Q: How can a nanobody grip a largely helical site that mixes greasy side chains with exposed backbone and a few polar groups? The target is an Actinomycetes protein containing an extradiol ring-cleavage dioxygenase LigAB LigA subunit domain.

Target: MNLALDQVIRQVVRDPEFRSFAEEAGQQAAARAGVSPAELAAVLEGDLVTLHRGGAHPLLIMQLAGALGIDPMRRFDAEPRAHDVTEER

Starting nanobody: QWQLVESGGGLVQAGGSLRLSCTASGFTVRNYWMGWYRQTAGNEREWVAFINIGGNTKYADSVKGRFTISRDNAKNTVYLQMNSLKPEDTAVYYCATVDLSWEGVAIYWGQGTPVTVSS

Predicted structure:
């Protein structure tokens, strides 16, 4: 759905040089990647809810959480039944 | 229906070991993020360890070097091997998963398995 955001996520997960650049030179890195500074910040901070709302691929979001060492339960509201979306087709 | 069932908890002396199991039904553990948490009365649930879709693992600082998370895809089971147990590891242990889709998020966890570590 959001191809530029997906690509930034892939780069942050796979390319430590890009990740370091994005952390230090945020606006330049966002412009280079074709995303807003807010979108890049959400990737670097692991704001999984914002990324999901922004149209990033769910699999990439979960891979990013793993790469950043983020507990997705805390990001998606850690209460056991909060946001419990029963089976959807 | 997605279900997670923890087992293997019990009473153990400090310095001892336990292996917790989390057996899933309704989905394949290989394809999902799987995590272990623990909770003592009156406190917030504490993250312990996770194993990502790609097999990468991570541990809370309080358990690094003592606990190991692993996965047995043939049994559709995730394990938490707990070594060098301390009284402060006493808690109810829960496993959990997250199913994130384009339509939303669903969070599943089991009913818990109690662990008591005596001095």
């Amino acid at each position: 759905m959001n191809l530029a955001l997906d690509q930034v996520i892939r780069q942050v997960v796979r390319d430590p040089e890009f990740r370091s650049f994005a952390e230090e030179a945020g606006q330049q890195a966002a412009a280079r990647a074709g995303v807003s500074p807010a979108e890049l910040a959400a990737v670097l901070e692991g704001d999984l809810v914002t990324l999901h709302r922004g149209g990033a691929h769910p699999l990439l979001i979960m891979q990013l959480a793993g790469a950043l060492g983020i507990d997705p339960m805390r990001r998606f509201d850690a209460e056991p039944r909060a946001h419990d979306v029963t089976e959807e087709r | 229906q997605w279900q997670l069932v923890e087992s293997g908890g019990g009473l153990v002396q400090a310095g001892g070991s336990l292996r917790l199991s989390c057996t899933a039904s309704g989905f394949t553990v290989r394809n999902y993020w799987m995590g272990w948490y623990r909770q003592t009365a009156g406190n917030e649930r504490e993250w312990v360890a996770f194993i990502n879709i790609g097999g990468n693992t991570k541990y809370a600082d309080s358990v690094k070097g003592r606990f190991t998370i692993s996965r047995d895809n043939a049994k559709n089971t995730v394990y938490l091997q707990m070594n060098s147990l301390k009284p402060e590891d006493t808690a109810v242990y829960y496993c959990a998963t997250v199913d994130l889709s384009w339509e939303g998020v669903a969070i599943y966890w089991g009913q818990g398995t109690p662990v008591t570590v005596s001095s």

A: It has to cover nonpolar surface without stranding polar groups. Every structure and outcome here is a computed prediction, with nothing measured at the bench. Numbering is sequential along each chain, not by an antibody scheme.

Q: In CDR3, Val98 rests against target Met62, Pro72 and Met73. Does V98L make the binder less effective?

A: No, it is predicted to be more effective. Leu98 keeps those partners and reaches target Phe76, probably filling the hydrophobic space better. This mutant becomes the parent sequence.

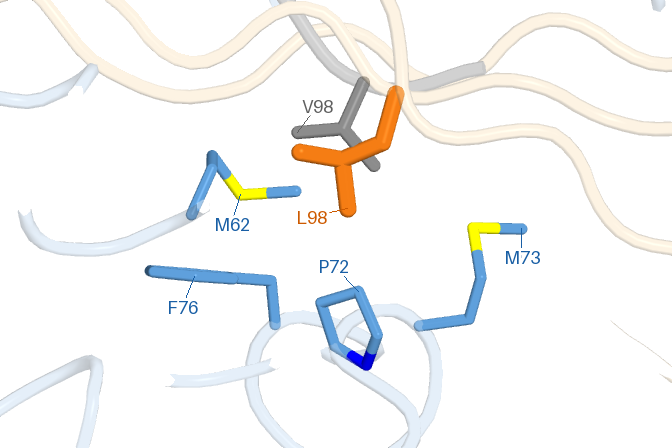
V98L beside target Met62, Pro72, Met73 and Phe76, with the old side chain gray, the new one orange and target residues blue. Dashes in these pictures mark polar contacts in a single prediction; the text follows the consensus of the predictions, so the two can differ.

Q: Phe50 in CDR2 lies on target Gly69 and Ile70, while Glu103 in CDR3 grazes target His52. Is F50L with E103K harmful or helpful?

A: Very harmful, apparently: no reliable binding pose is predicted. Either the lost ring or the reversed charge could be responsible.

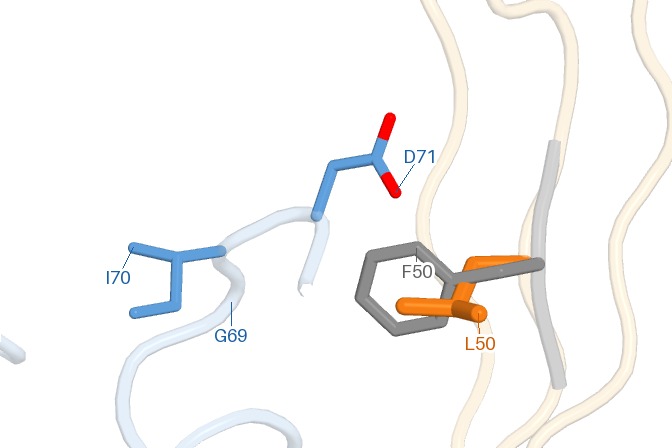
F50L, overlaid on the parent pose, near target Gly69, Ile70 and Asp71.

Q: Trp33 in CDR1 covers target Met62, Pro72 and Met73, and Ser101 in CDR3 makes a backbone hydrogen bond to target His52. Would you expect W33Y with S101D to destabilise the complex?

A: Yes, it is likely destabilised. The hydrogen bond survives, but the binder shifts and Tyr33 misses target Pro72. The smaller ring may cover too little, though the new charge could also matter.

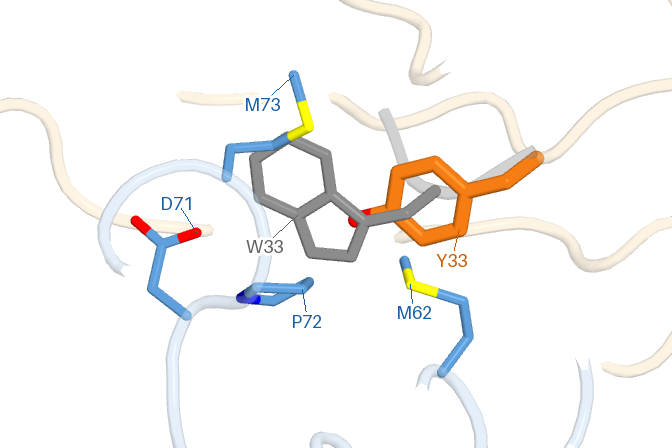
W33Y beside target Met62, Asp71, Pro72 and Met73.

Q: Binder Leu98 contacts target Met62, Pro72, Met73 and Phe76; its neighbour Leu100 contacts target His52, Pro58, Ile61, Met62 and Phe76. Assess whether L98W with L100V damages binding.

A: It does; predicted binding suffers badly, and no convincing pose emerges. Tryptophan may crowd one space while valine underfills the other.

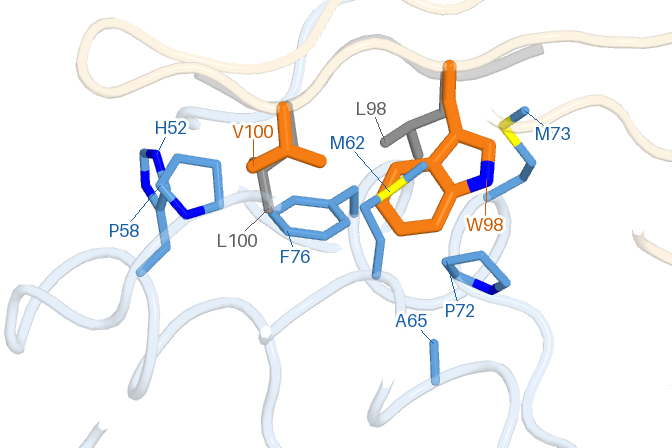
L98W and L100V among target Pro58, Met62, Pro72, Met73 and Phe76.

Q: Tyr108 in CDR3 only brushes target Val85. Y108P would impair recognition: true?

A: True, modelled recognition is severely impaired, leaving the binder's placement uncertain. That faint contact cannot explain it; proline may distort the backbone at the loop's base.

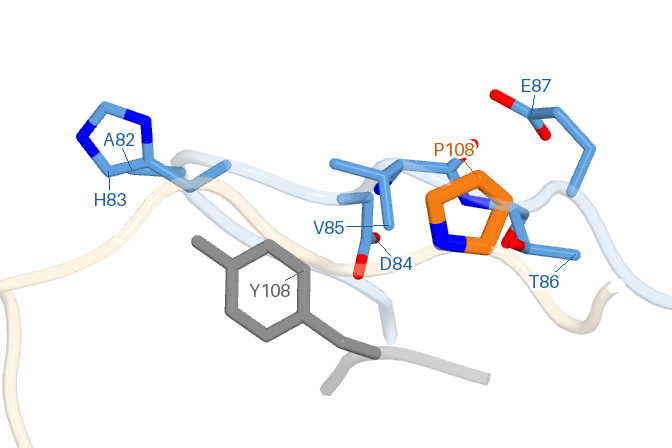
Y108P, overlaid on the parent pose, near target residues Ala82 to Glu87.

Q: Binder Leu100 nestles among target His52, Pro58, Ile61, Met62 and Phe76, and Val105 in CDR3 meets target Phe76 and Arg81. Does L100Y with V105E make the binder less effective?

A: Yes, far less effective in the prediction, with no dependable pose. Tyrosine may be too bulky, or glutamate poorly suited to a greasy neighbour.

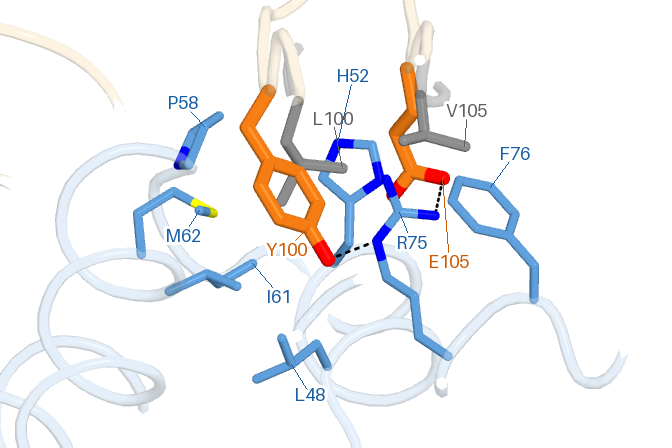
L100Y and V105E among target His52, Pro58, Ile61, Met62 and Phe76.

Q: Is W33M harmful or helpful, replacing the ring that spans target Met62, Pro72 and Met73?

A: Harmful to predicted binding, apparently. The binder moves, and its Met33 retains only target Pro72. Together with the tyrosine mutant, this suggests that tryptophan's breadth matters.

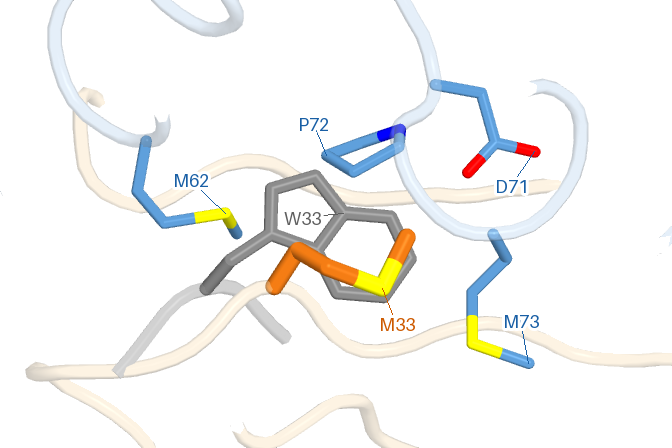
W33M beside target Met62, Asp71, Pro72 and Met73.

Q: In CDR3, Gly104 skims target His52 and Ile107 leans on target Met73. Would you expect G104T with I107A to destabilise the complex?

A: Yes, it is likely destabilised. Both positions keep their partners, and Ala107 adds target Ala78. In a shifted pose, binder Tyr37 and Phe50 gain packing on target Asp71 and Gly66 respectively, and binder Glu44 forms a salt bridge with target Arg74. These gains don't explain the decline; perhaps the loop needs glycine's flexibility.

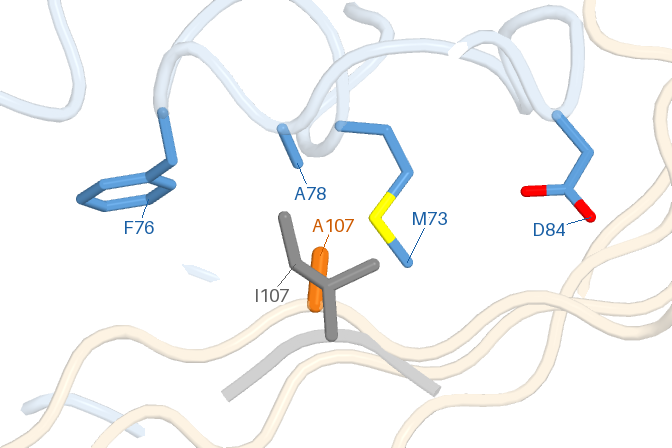
I107A near target Met73, Phe76, Ala78 and Asp84.

Q: Asn52 in CDR2 hardly reaches target Gly66, and binder Ile107 sits against target Met73. Assess whether N52S with I107A damages binding.

A: It doesn't; predicted binding improves. Ala107 keeps its partner, and the binder resettles with Ser52 against target Gly66. Binder Asn56 now hydrogen-bonds to that glycine's backbone, and binder Ile53 reaches target Met62. Serine may let CDR2 approach more closely, though neither substitution is tested alone. Both enter the parent sequence.

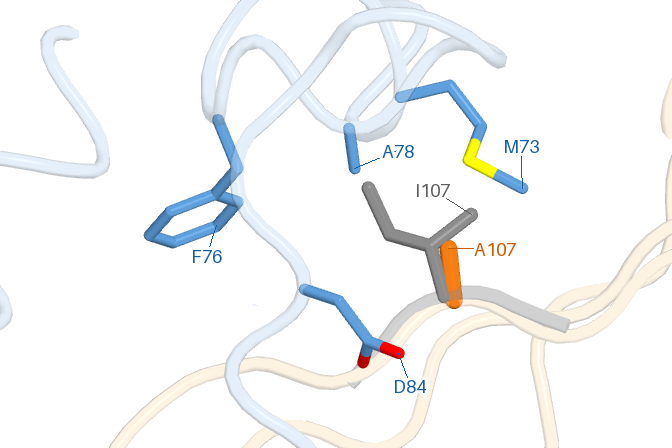
I107A beside target Met73, Phe76, Ala78 and Asp84.

Q: Binder Phe50 now lies along target Gly69, Ile70 and Asp71. F50K would impair recognition: true?

A: True, recognition is predicted to be greatly impaired. Lys50 merely grazes target Gly69 and Ile70. Despite the nearby aspartate, a flat ring seems to suit this stretch better than a flexible cation.

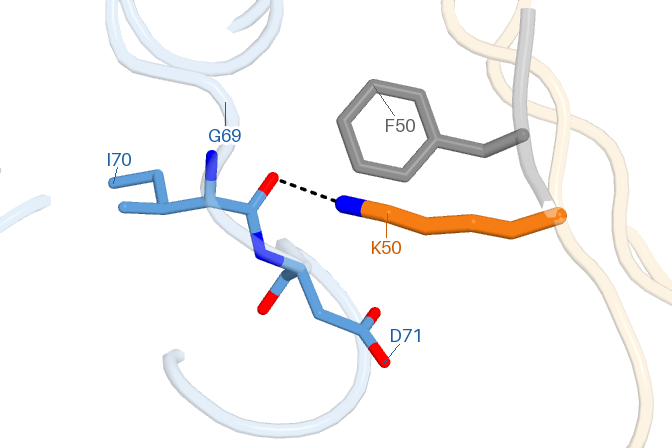
F50K beside target Gly69, Ile70 and Asp71.

Q: Trp102 in CDR3 spreads over target Met1, Gly55, Ala56, His57 and Pro58. Does W102L make the binder less effective?

A: Yes, it is expected to be less effective. Leu102 holds only target Pro58, and the pose changes, costing binder Ile53 and Asn56 their recently gained contacts. Leucine probably lacks the flat face this patch favors.

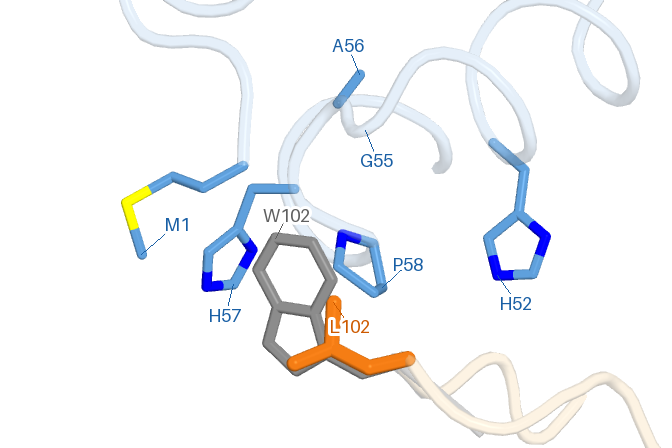
W102L near target Met1, Gly55, Ala56, His57 and Pro58.

Q: Binder Ser52 touches target Gly66, and binder Val105 touches target Phe76. Is S52D with V105A harmful or helpful?

A: Very harmful, going by the prediction. Ala105 keeps its partner, but Asp52 only brushes target Gln63. The binder shifts, gaining contacts with target Asp71, Arg74 and Arg81 while CDR2 loses packing on target Met62, Gly69 and Ile70. A carboxylate may be unwelcome near backbone carbonyls, though alanine could contribute.

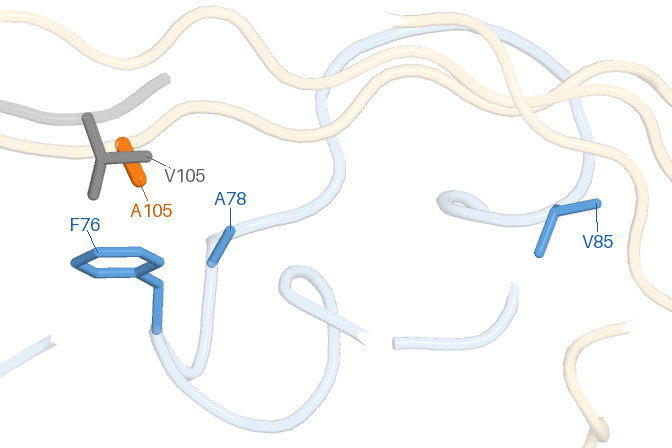
V105A near target Phe76, Ala78 and Val85.

Q: Binder Ser101 has its backbone hydrogen bond to target His52, which binder Gly104 skims. Would you expect S101D with G104I to destabilise the complex?

A: Yes, it is likely much destabilised. Asp101 keeps the bond and binder Trp102 adds another, but Ile104 finds no steady partner. Binder Asn56 and Lys58 lose hydrogen bonds to the target backbone at Gly66 and Gly69. Added charge or loop strain may be felt across the interface.

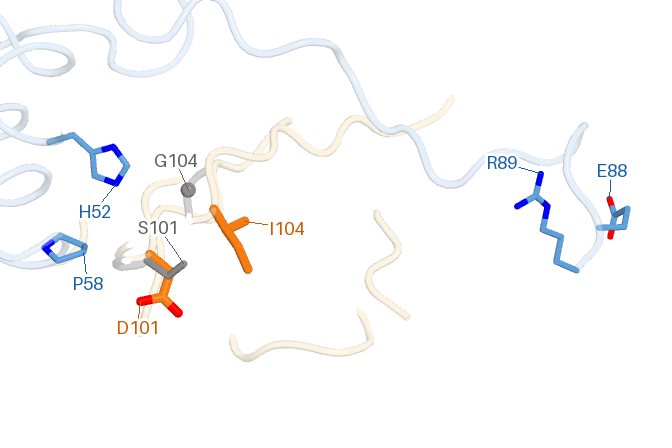
S101D and G104I near target His52, Pro58, Glu88 and Arg89.

Q: Assess whether F50I, replacing the ring on target Gly69, Ile70 and Asp71, damages binding.

A: It does; computed binding suffers. Ile50 makes only glancing contact with target Ile70, so hydrophobicity without the flat shape seems insufficient.

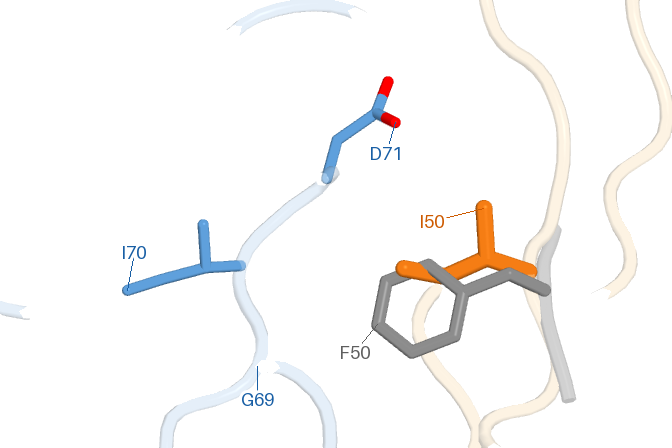
F50I beside target Gly69, Ile70 and Asp71.

Q: F50R with W102T replaces that same ring and the one covering target Met1 and Gly55 through Pro58. Recognition would be impaired: true?

A: True, predicted recognition falls sharply, and no trustworthy pose remains. Losing both aromatic faces plausibly loosens two separate patches.

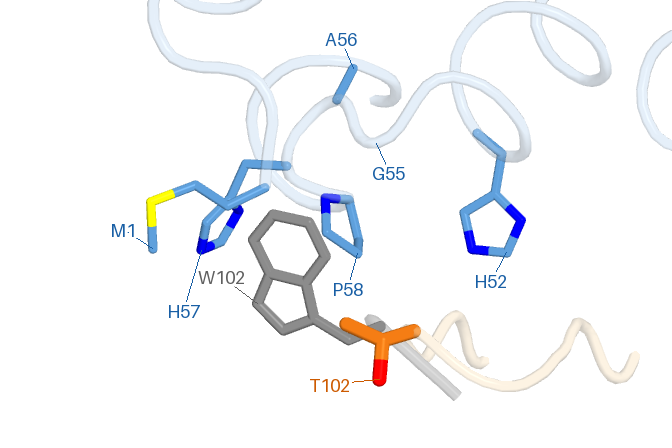
W102T near target Met1, Gly55, Ala56, His57 and Pro58.

Q: Binder Ser52 rests on target Gly66, and binder Trp102 on target Met1 and Gly55 through Pro58. Does S52Y with W102Y make the binder less effective?

A: No, it is modelled as more effective. Tyr52 lies against target Ala65 and Gly66 and hydrogen-bonds to the backbone of target Ile70, while Tyr102 retains target His57 and Pro58. Binder Phe50 loses target Gly69 and Ile70, and binder Leu98 loses target Met62. The new bond and packing may outweigh those losses, so small size is apparently not essential at position 52. Both substitutions are kept, with their separate effects unknown.

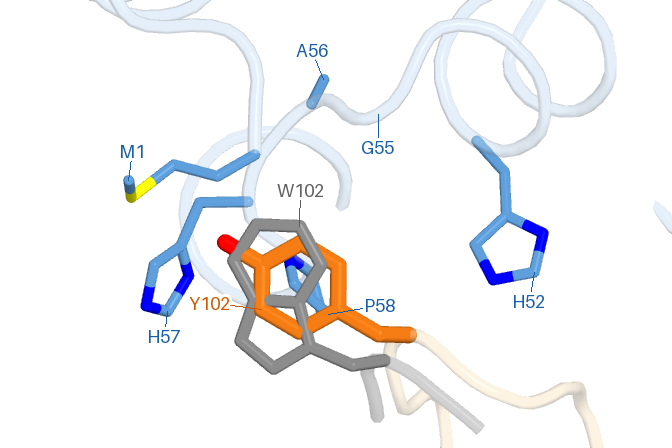
W102Y near target Met1, Gly55, Ala56, His57 and Pro58.

Q: Which design comes out best overall?

A: The one carrying N52Y, V98L, W102Y and I107A. Its interface is confidently modelled, and its predicted binding is far better than the starting nanobody's.

Final sequence: QWQLVESGGGLVQAGGSLRLSCTASGFTVRNYWMGWYRQTAGNEREWVAFIYIGGNTKYADSVKGRFTISRDNAKNTVYLQMNSLKPEDTAVYYCATLDLSYEGVAAYWGQGTPVTVSS

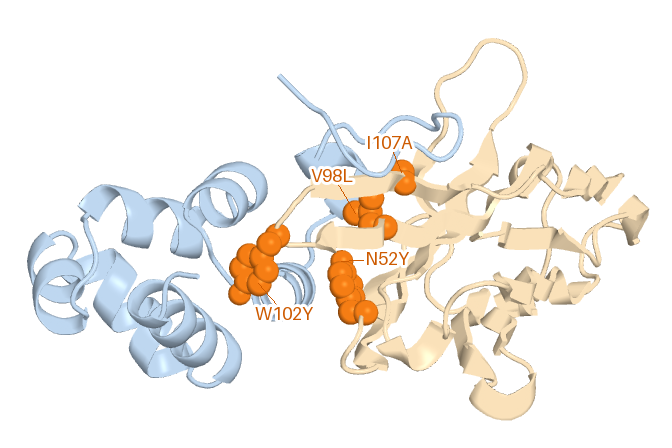
The final complex, with the target pale blue, the binder pale orange and side chains that differ from the start as orange spheres.

Q: What does this target want from a binder?

A: The predictions favor a hydrophobic centre, with binder Trp33, Leu98 and Leu100 covering target Met62, Pro72, Met73 and Phe76. Around it they favor aromatic rings on the binder: phenylalanine at 50, tyrosine at 52, and tyrosine or tryptophan at 102. Binder Tyr37, Asn56 and Ser101 supply hydrogen bonds to target Asp71, Gly66 and His52 respectively, and alanine suffices at binder position 107.

They disfavor shrinking binder Trp33, removing the rings at 50 or 102, and placing proline at 108. With less certainty, because those substitutions come in pairs, they also argue against tryptophan at 98, resizing Leu100, replacing Gly104, and acidic side chains at 52, 101 or 105.